# Changing a minibinder against a reductive aminase-like domain

The target is an NADPH-dependent reductive aminase-like C-terminal domain-containing protein from Actinomycetes, and the sequence shown may be one domain of it.

Target: MIGTPSAFVFYSGSPAVVDDHRDVLAVPARIHYVGEDPGHAALYDAALLSGMYGMLAGVTHAFALLRAEDIDPTTFAPLLVDWITTTTGSAHDLAHRLTTGDYTTNVTSNLGMQAAGIPTFVDTAKSQGVDPRLLMPYFDLMAQRAASGKSQEDTAGLVDDLRQSG

Starting minibinder, 88 residues: GIEEFIREEISVKEAKPLILLLQLLMMAPDKEIMRKVLDFYAERQGSEAIQRVIKALQEEVEKKDSAEEVKKYAARLFQAALEKVESQ

A model of the two together, with the target as the first chain:
């Protein structure tokens, strides 16, 4: 959770037990009570870590691209951090689209346009001697959905594609 | 304009870095980050052709009221650069 304003610790269970120990539980992290289902606290932890590791996979790929050029990574890092920080706000839009089911209204950079750039991303990685494995599963999802008649959508529908029927 | 310049004057080798830059601009949520990206690239890109496109993008960022309008401009240039590469 490096780079966030504060660390979060999620608890579930009896509200009375959480309230009785709030002072102790609050140090060093903020407490978020998420309900009485004990599985939800672990689920929220996994979701946050998934977001973090996804971001770190992208950061790893980005610095790997630069490695062959003898570029000072400390010169690039501020721009990369600003870029990532600014673009994470799109998660709010994604959450709203998942709630409404509207993946097409007011989409400026749709799946089709994003997927059209994938060959150039892959070619760039190859030119730099970088295995694109950390990004290819995500690019494959984008390309699949774009090719399925949904090229005008936002990326929110990829969440639905990750869900297995069953 | 710049769209025609991309279609007619730049090489495929020059079009590839433009594809990536234009995709970044199409994904940028606001003009402040667009400025930072363009300023970083302007200081480091050596091709006169690419610098001309960067300058046009910087001017568009300052002229338009919203990032969304800049993104629409960037999307047209993106399509032009893709067509240049795909025609090879």
């Amino acid at each position: 959770m490096i780079g966030t304003p504060s660390a979060f610790v999620f608890y579930s269970g009896s509200p009375a037990v959480v309230d009785d120990h709030r002072d102790v539980l609050a140090v060093p992290a903020r407490i978020h009570y998420v309900g009485e289902d004990p599985g939800h606290a672990a689920l929220y932890d996994a979701a946050l870590l998934s977001g973090m590791y996804g971001m770190l996979a992208g950061v790893t790929h980005a610095f790997a691209l630069l490695r062959a050029e003898d570029i000072d990574p400390t010169t690039f890092a501020p721009l990369l951090v600003d870029w990532i920080t600014t673009t994470t706000g799109s998660a709010h839009d994604l959450a709203h689209r998942l709630t409404t089911g509207d993946y097409t209204t007011n989409v400026t950079s749709n799946l089709g346009m994003q997927a059209a750039g994938i060959p150039t991303f892959v070619d760039t990685a190859k030119s730099q001697g970088v295995d694109p494995r950390l990004l290819m599963p995500y690019f494959d999802l984008m390309a699949q959905r774009a090719a399925s008649g949904k090229s005008q959508e936002d990326t929110a529908g990829l969440v639905d594609d990750l869900r297995q029927s069953g | 304009g710049i769209e025609e310049f991309i279609r007619e004057e730049i090489s495929v080798k020059e079009a590839k870095p433009l594809i990536l830059l234009l995709q970044l601009l199409m994904m940028a949520p606001d003009k402040e980050i667009m400025r930072k990206v363009l300023d970083f690239y302007a200081e480091r890109q050596g091709s006169e052709a690419i610098q001309r496109v960067i300058k046009a993008l910087q001017e568009e960022v300052e002229k338009k009221d919203s990032a969304e309008e800049v993104k629409k401009y960037a999307a047209r240039l993106f399509q032009a650069a893709l067509e240049k590469v795909e025609s090879q």

The site is mostly helical. One stretch of the target presents nonpolar F76, L79 and W83 alongside D82, T86 and T87. Another runs from loop residues T108 and S109 into a helix bearing M113, Q114, A116, T120, F121 and T124. Binder helix 2 spans both stretches, while helix 3 meets the first and helix 5 the second.

Nothing here has been measured: all structures and effects on binding are a model's predictions. Each mutant is built on, and compared with, the best design so far, called the template. All changes are in the binder, and target residues are identified as such.

## A28->P + P29->Y

A28->P + P29->Y is predicted to be strongly deleterious. Both positions lie in the loop after helix 2. P28 keeps alanine's contact with target W83, but Y29 leaves target T86 and T87 for G89 and S90, hydrogen bonding to the backbone of the latter. Shifting a proline by one position may distort the loop, although the two changes cannot be judged separately. The starting design remains the template.

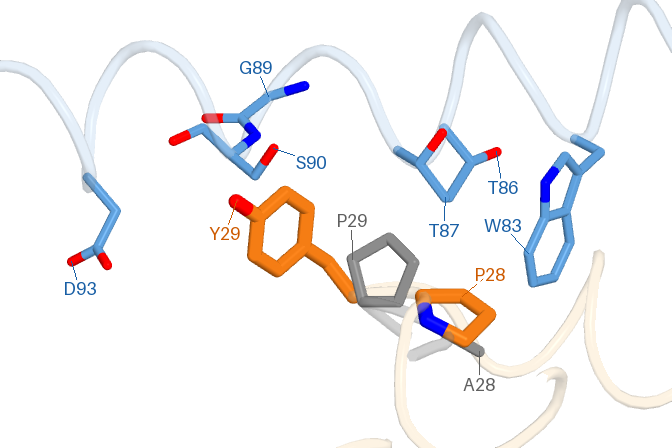
A28->P + P29->Y near target W83, T86, T87, G89 and S90, with old side chains gray, new ones orange and target residues blue. Dashes in these pictures mark polar contacts in a single prediction; the description keeps to bonds found in a majority of the models.

## R44->Q + K71->E

With R44->Q + K71->E, the modelled interface deteriorates, and neither change is kept. In helix 3, R44 grazes target T75, whereas Q44 has no lasting partner. In helix 5, E71 only brushes target T108, against which the lysine rests, and binder E68 loses its hydrogen bond to that threonine. Both changes also make the binder more negative, so charge and lost contacts are both possible causes.

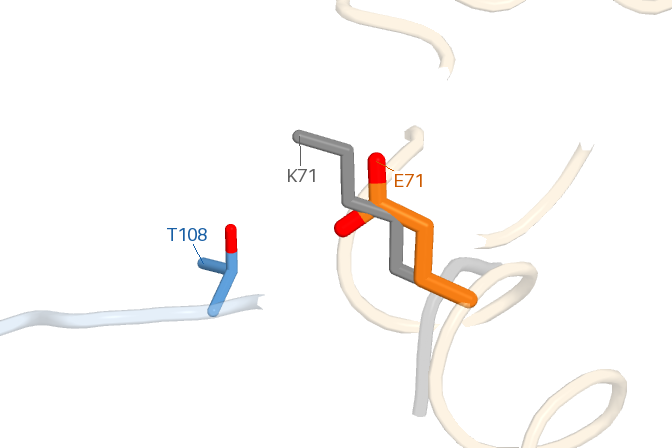
K71->E beside target T108.

## I19->M + M27->F

The model predicts that I19->M + M27->F is strongly deleterious. In the template's helix 2, I19 meets target T120, and M27 lies against target W83 and Q114. The mutant cannot be placed reliably, so its contacts are unknown. A rigid ring may fit poorly where flexible methionine sits, but the change at 19 could also be responsible. The pair is discarded.

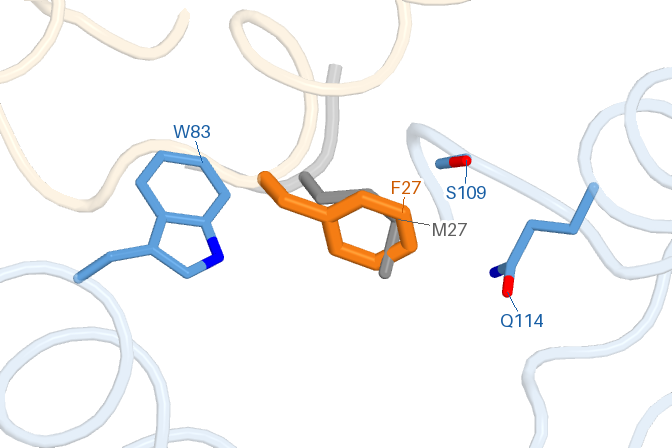
M27->F with target W83, S109 and Q114.

## E68->D + Q79->E

E68->D + Q79->E is predicted to be neutral, and the template stands. Both are in helix 5, where position 79 has no steady partner before or after. The shorter D68 loses the hydrogen bond to target T108, and binder K71 also loses its packing there. These contacts therefore seem to count for little, which makes their loss a weak explanation for the result of R44->Q + K71->E.

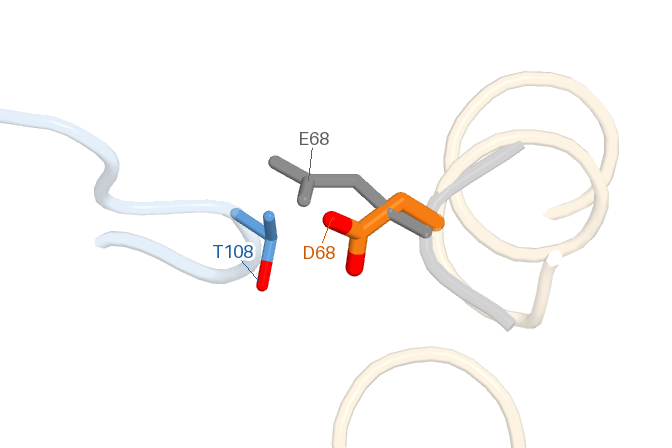
E68->D beside target T108.

## I19->V + Q23->L

With I19->V + Q23->L, the modelled interface improves. In helix 2, the smaller V19 still reaches target T120. L23 exchanges glutamine's hydrogen bond to the backbone of target Q114 for packing against that residue, while binder V37 loosens from target W83.

Burying an amide costs interactions with water that a hydrogen bond does not always repay, so leucine may suit this spot better, though valine could contribute too. Both changes enter the template.

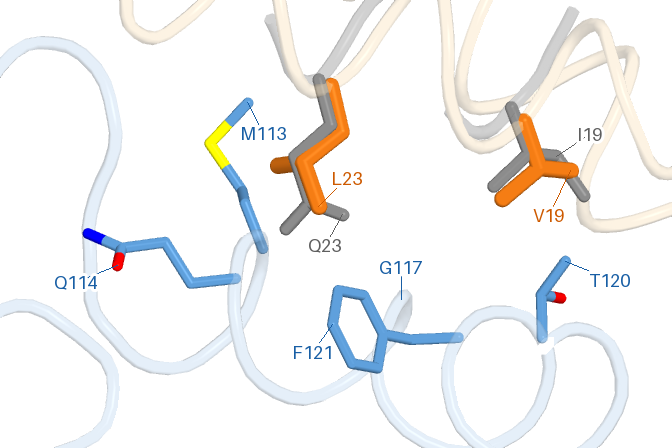
I19->V + Q23->L facing target M113, Q114, G117, T120 and F121.

## R44->P + A75->L

The prediction for R44->P + A75->L is deleterious, and the pair is dropped. In helix 5, L75 presses against target M113, which alanine only skims, and binder V37 regains target W83. However, P44 loses the light touch on target T75, E68 and K71 release target T108, and F78 leaves target A116. Proline may disturb helix 3, or the larger leucine may push helix 5 out of position.

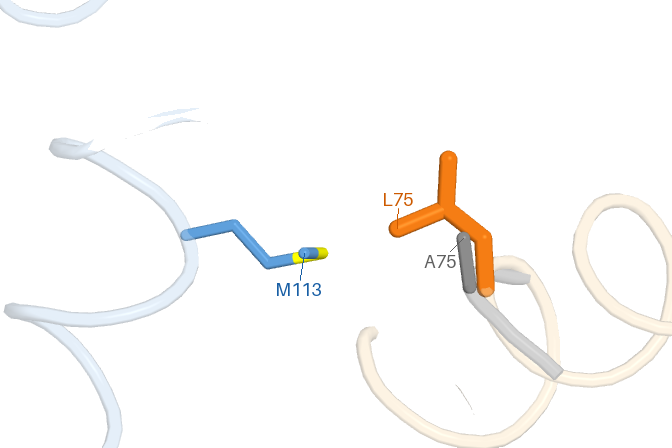
A75->L beside target M113.

## L20->P + R44->Q

L20->P + R44->Q makes the modelled interface deteriorate sharply, so the template stays. L20 reaches from helix 2 across target T120, F121 and T124, of which proline retains only T120. Q44 again lacks a partner, while F40 loses target F76 and F78 loses target A116.

Proline removes much of leucine's nonpolar surface and cannot donate a helical backbone hydrogen bond. It is a plausible cause, although Q44 also appears in an earlier deleterious pair.

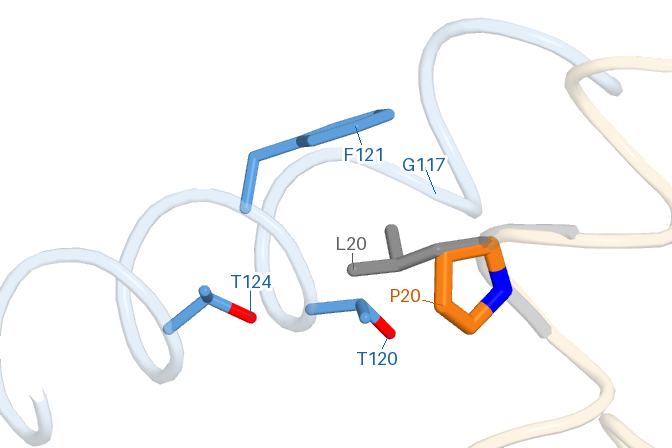
L20->P with target G117, T120, F121 and T124.

## M26->A + I33->L

Under M26->A + I33->L, the modelled interface holds about level, and the mutant is not adopted. In helix 2, A26 preserves methionine's contact with target M113 and its hydrogen bond to target S109, which uses the binder's backbone and needs no long side chain. In helix 3, L33 meets target D82, W83 and T86 just as isoleucine does, consistent with their similar size and hydrophobicity. Elsewhere, A75 settles against target M113 and L20 loses target T124.

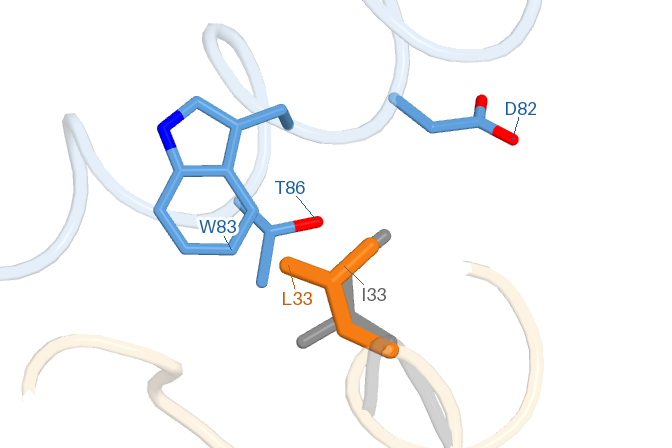
I33->L with target D82, W83 and T86.

## M26->Y + P29->F

M26->Y + P29->F is predicted to be neutral. Y26 keeps methionine's contacts and adds packing against target S109 and a hydrogen bond to the backbone of target N110. F29 retains target T86 but trades T87 for G89. Binder M27 and K71 gain target S109 and V37 gains target W83, but L20, L23 and E68 lose target T124, Q114 and T108, respectively.

Gains and losses may cancel, and the template is unchanged. Tolerance of a ring at 29 hints that proline at 28 is the greater problem in the first mutant.

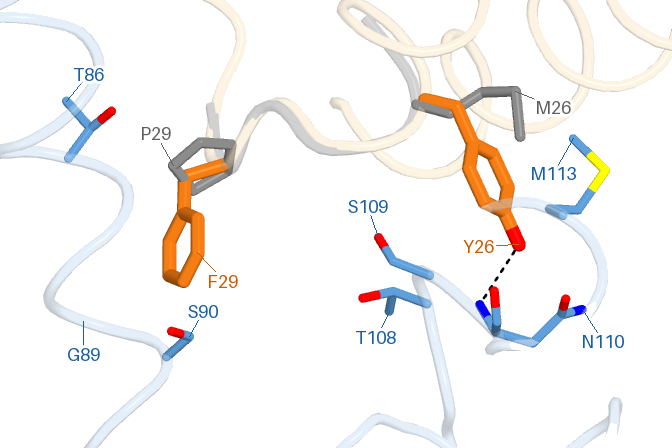
M26->Y + P29->F near target T86, G89, S109, N110 and M113.

## I33->S + A75->W

The modelled interface deteriorates greatly with I33->S + A75->W, and neither is retained. Where isoleucine covers target D82, W83 and T86, serine merely brushes T86. Binder M27, P29 and L23 also lose target W83, T87 and Q114, respectively, although W75 now lies against target M113 and V37 against target W83. A small polar residue at 33 probably leaves a gap, and bulky tryptophan may add strain of its own.

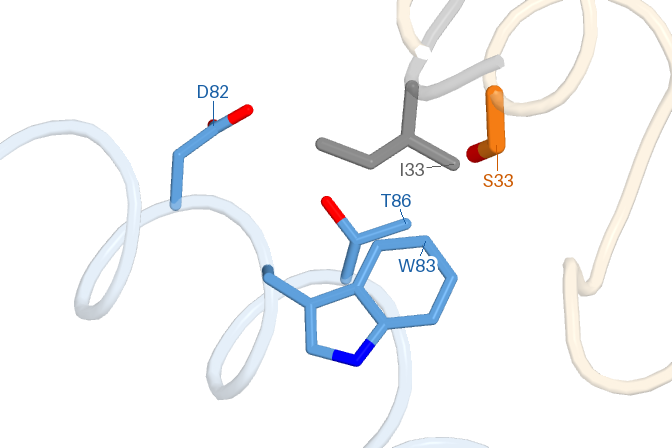
I33->S with target D82, W83 and T86.

## L23->M + F40->I

A strongly deleterious effect is predicted for L23->M + F40->I, so the template remains. M23 extends beyond leucine's partner, target Q114, to target G117 and F121. In helix 3, I40 keeps target L79 but loses the phenylalanine's contact with target F76. Binder I33 also loses target D82 and T86, and F78 loses target A116.

The ring at 40 may help seat helix 3, or the longer methionine may shift the whole binder. Wider contact at one position does not guarantee a better design.

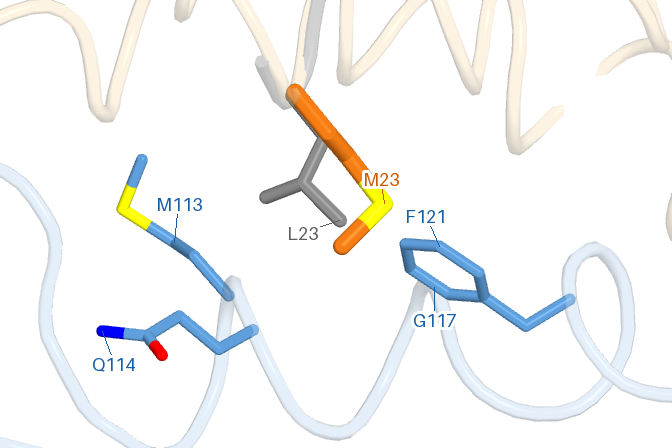
L23->M facing target M113, Q114, G117 and F121.

## I33->N + R44->M

I33->N + R44->M is predicted to be strongly deleterious and is set aside. N33 holds target T86 but gives up target D82 and W83, and M44 lacks arginine's glancing contact with target T75. Although V37 gains target W83, M27 loses it, and F40 and F78 lose target F76 and A116, respectively. The resemblance to the serine mutant suggests that a polar side chain at 33 is a poor neighbor for the target's tryptophan ring.

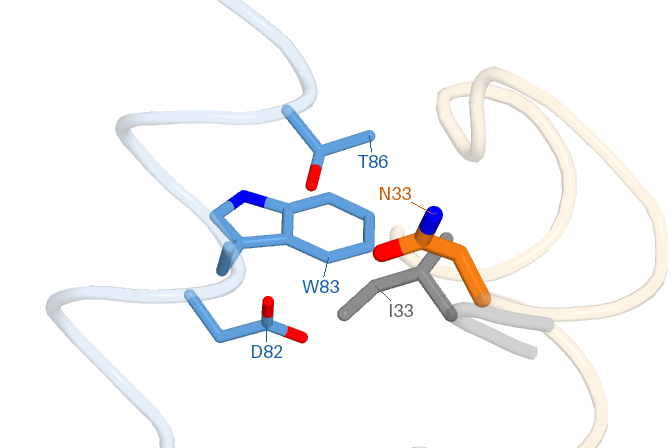
I33->N with target D82, W83 and T86.

## I33->T + L82->Q

With I33->T + L82->Q, the modelled interface deteriorates severely, and the template is kept. Originally, I33 covers the patch around target W83, and L82 in helix 5 meets target A116 in the starting design. The model finds no dependable arrangement for the mutant, so contacts cannot explain the result. Threonine is branched like isoleucine but smaller and polar, which fits the pattern at 33, though glutamine at 82 may share the blame.

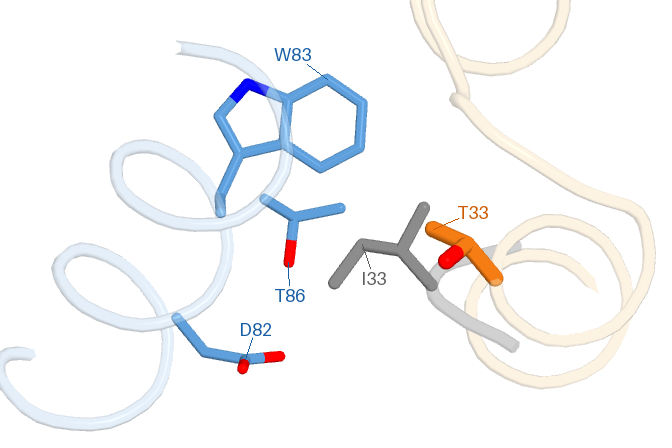
I33->T with target D82, W83 and T86.

## A28->D + V37->K

The model rates A28->D + V37->K as strongly deleterious, and both are discarded. In the template, loop residue A28 rests on target W83, while V37 in helix 3 lightly touches target L79 and W83. The mutant's placement is too uncertain to give new contacts. Both changes put a charge beside a nonpolar patch, where shedding water would probably be costly.

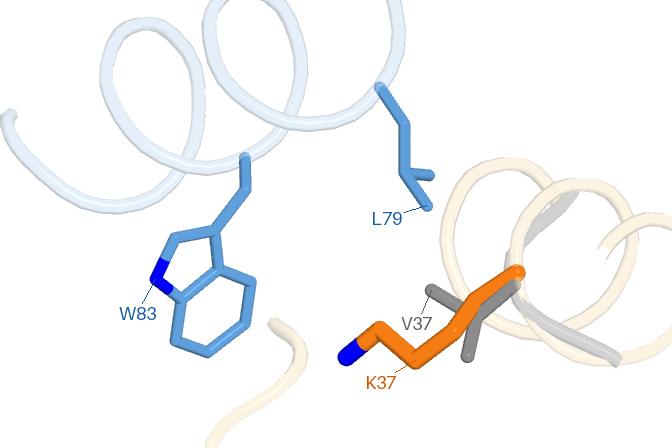
V37->K near target L79 and W83.

## M26->A + Y41->I

M26->A + Y41->I is predicted to be beneficial and becomes the template. A26 retains the backbone hydrogen bond to target S109 and the contact with target M113. Binder A75 closes on that methionine, as it does in the other A26 mutant.

Position 41 in helix 3 has no persistent target contact as either tyrosine or isoleucine, so the contacts do not readily explain the gain. Since M26->A + I33->L is neutral, I41 may help, perhaps through the binder's own packing, but no mutant isolates it.

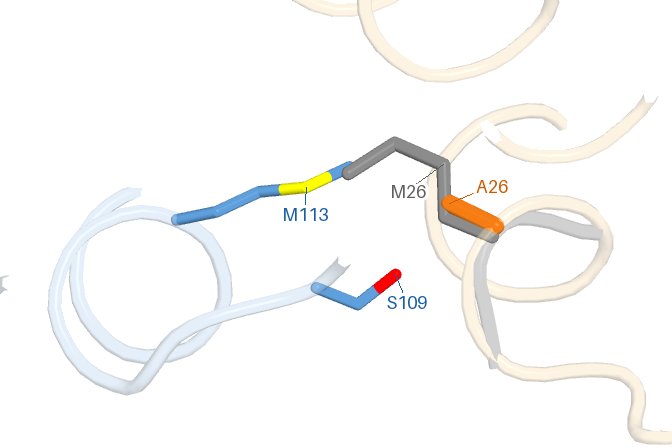
M26->A beside target S109 and M113.

## I19->V + Q23->L + M26->A + Y41->I

The best design overall carries these four changes. Its modelled interface improves on the starting one and is predicted with confidence.

Final minibinder: GIEEFIREEISVKEAKPLVLLLLLLAMAPDKEIMRKVLDFIAERQGSEAIQRVIKALQEEVEKKDSAEEVKKYAARLFQAALEKVESQ

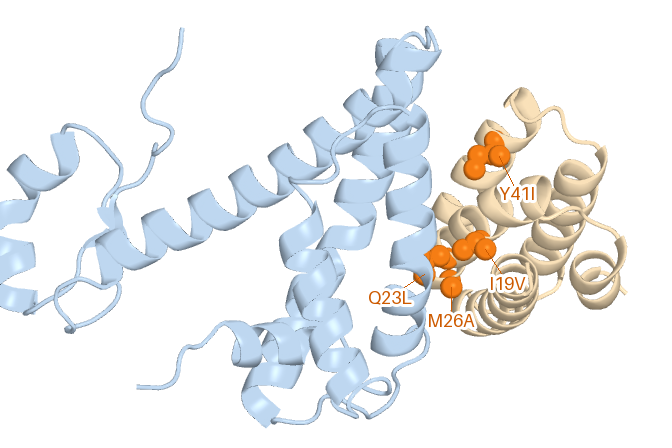
The whole final complex, with the target pale blue, the binder pale orange and the side chains that differ from the start as orange spheres.

## What this target wants from a binder

The predictions favor a largely nonpolar face. Binder L24, M27, A28, I33 and V37 surround target W83, with P29 against target T86 and T87. Position 33 appears to need a hydrophobic side chain such as isoleucine or leucine, since every mutant with serine, asparagine or threonine there fares far worse. Aromatic F40 covers target F76 and L79. K36 forms a salt bridge with target D82, though its importance is untested.

Along the target helix from M113 to T124, the favored design places aliphatic V19, L20 and L23, small A26 and A75, and aromatic F78. Position 26 accepts side chains of quite different sizes while its backbone bonds to target S109, and contacts with target T108 appear dispensable.

The predictions argue against proline within helices 2 and 3 or at 28, charges beside target W83, bulk at 75 and loss of the ring at 40. Each warning is an inference from paired changes. Overall, they favor preserving the nonpolar fit across both stretches of the target over adding contacts at any single position.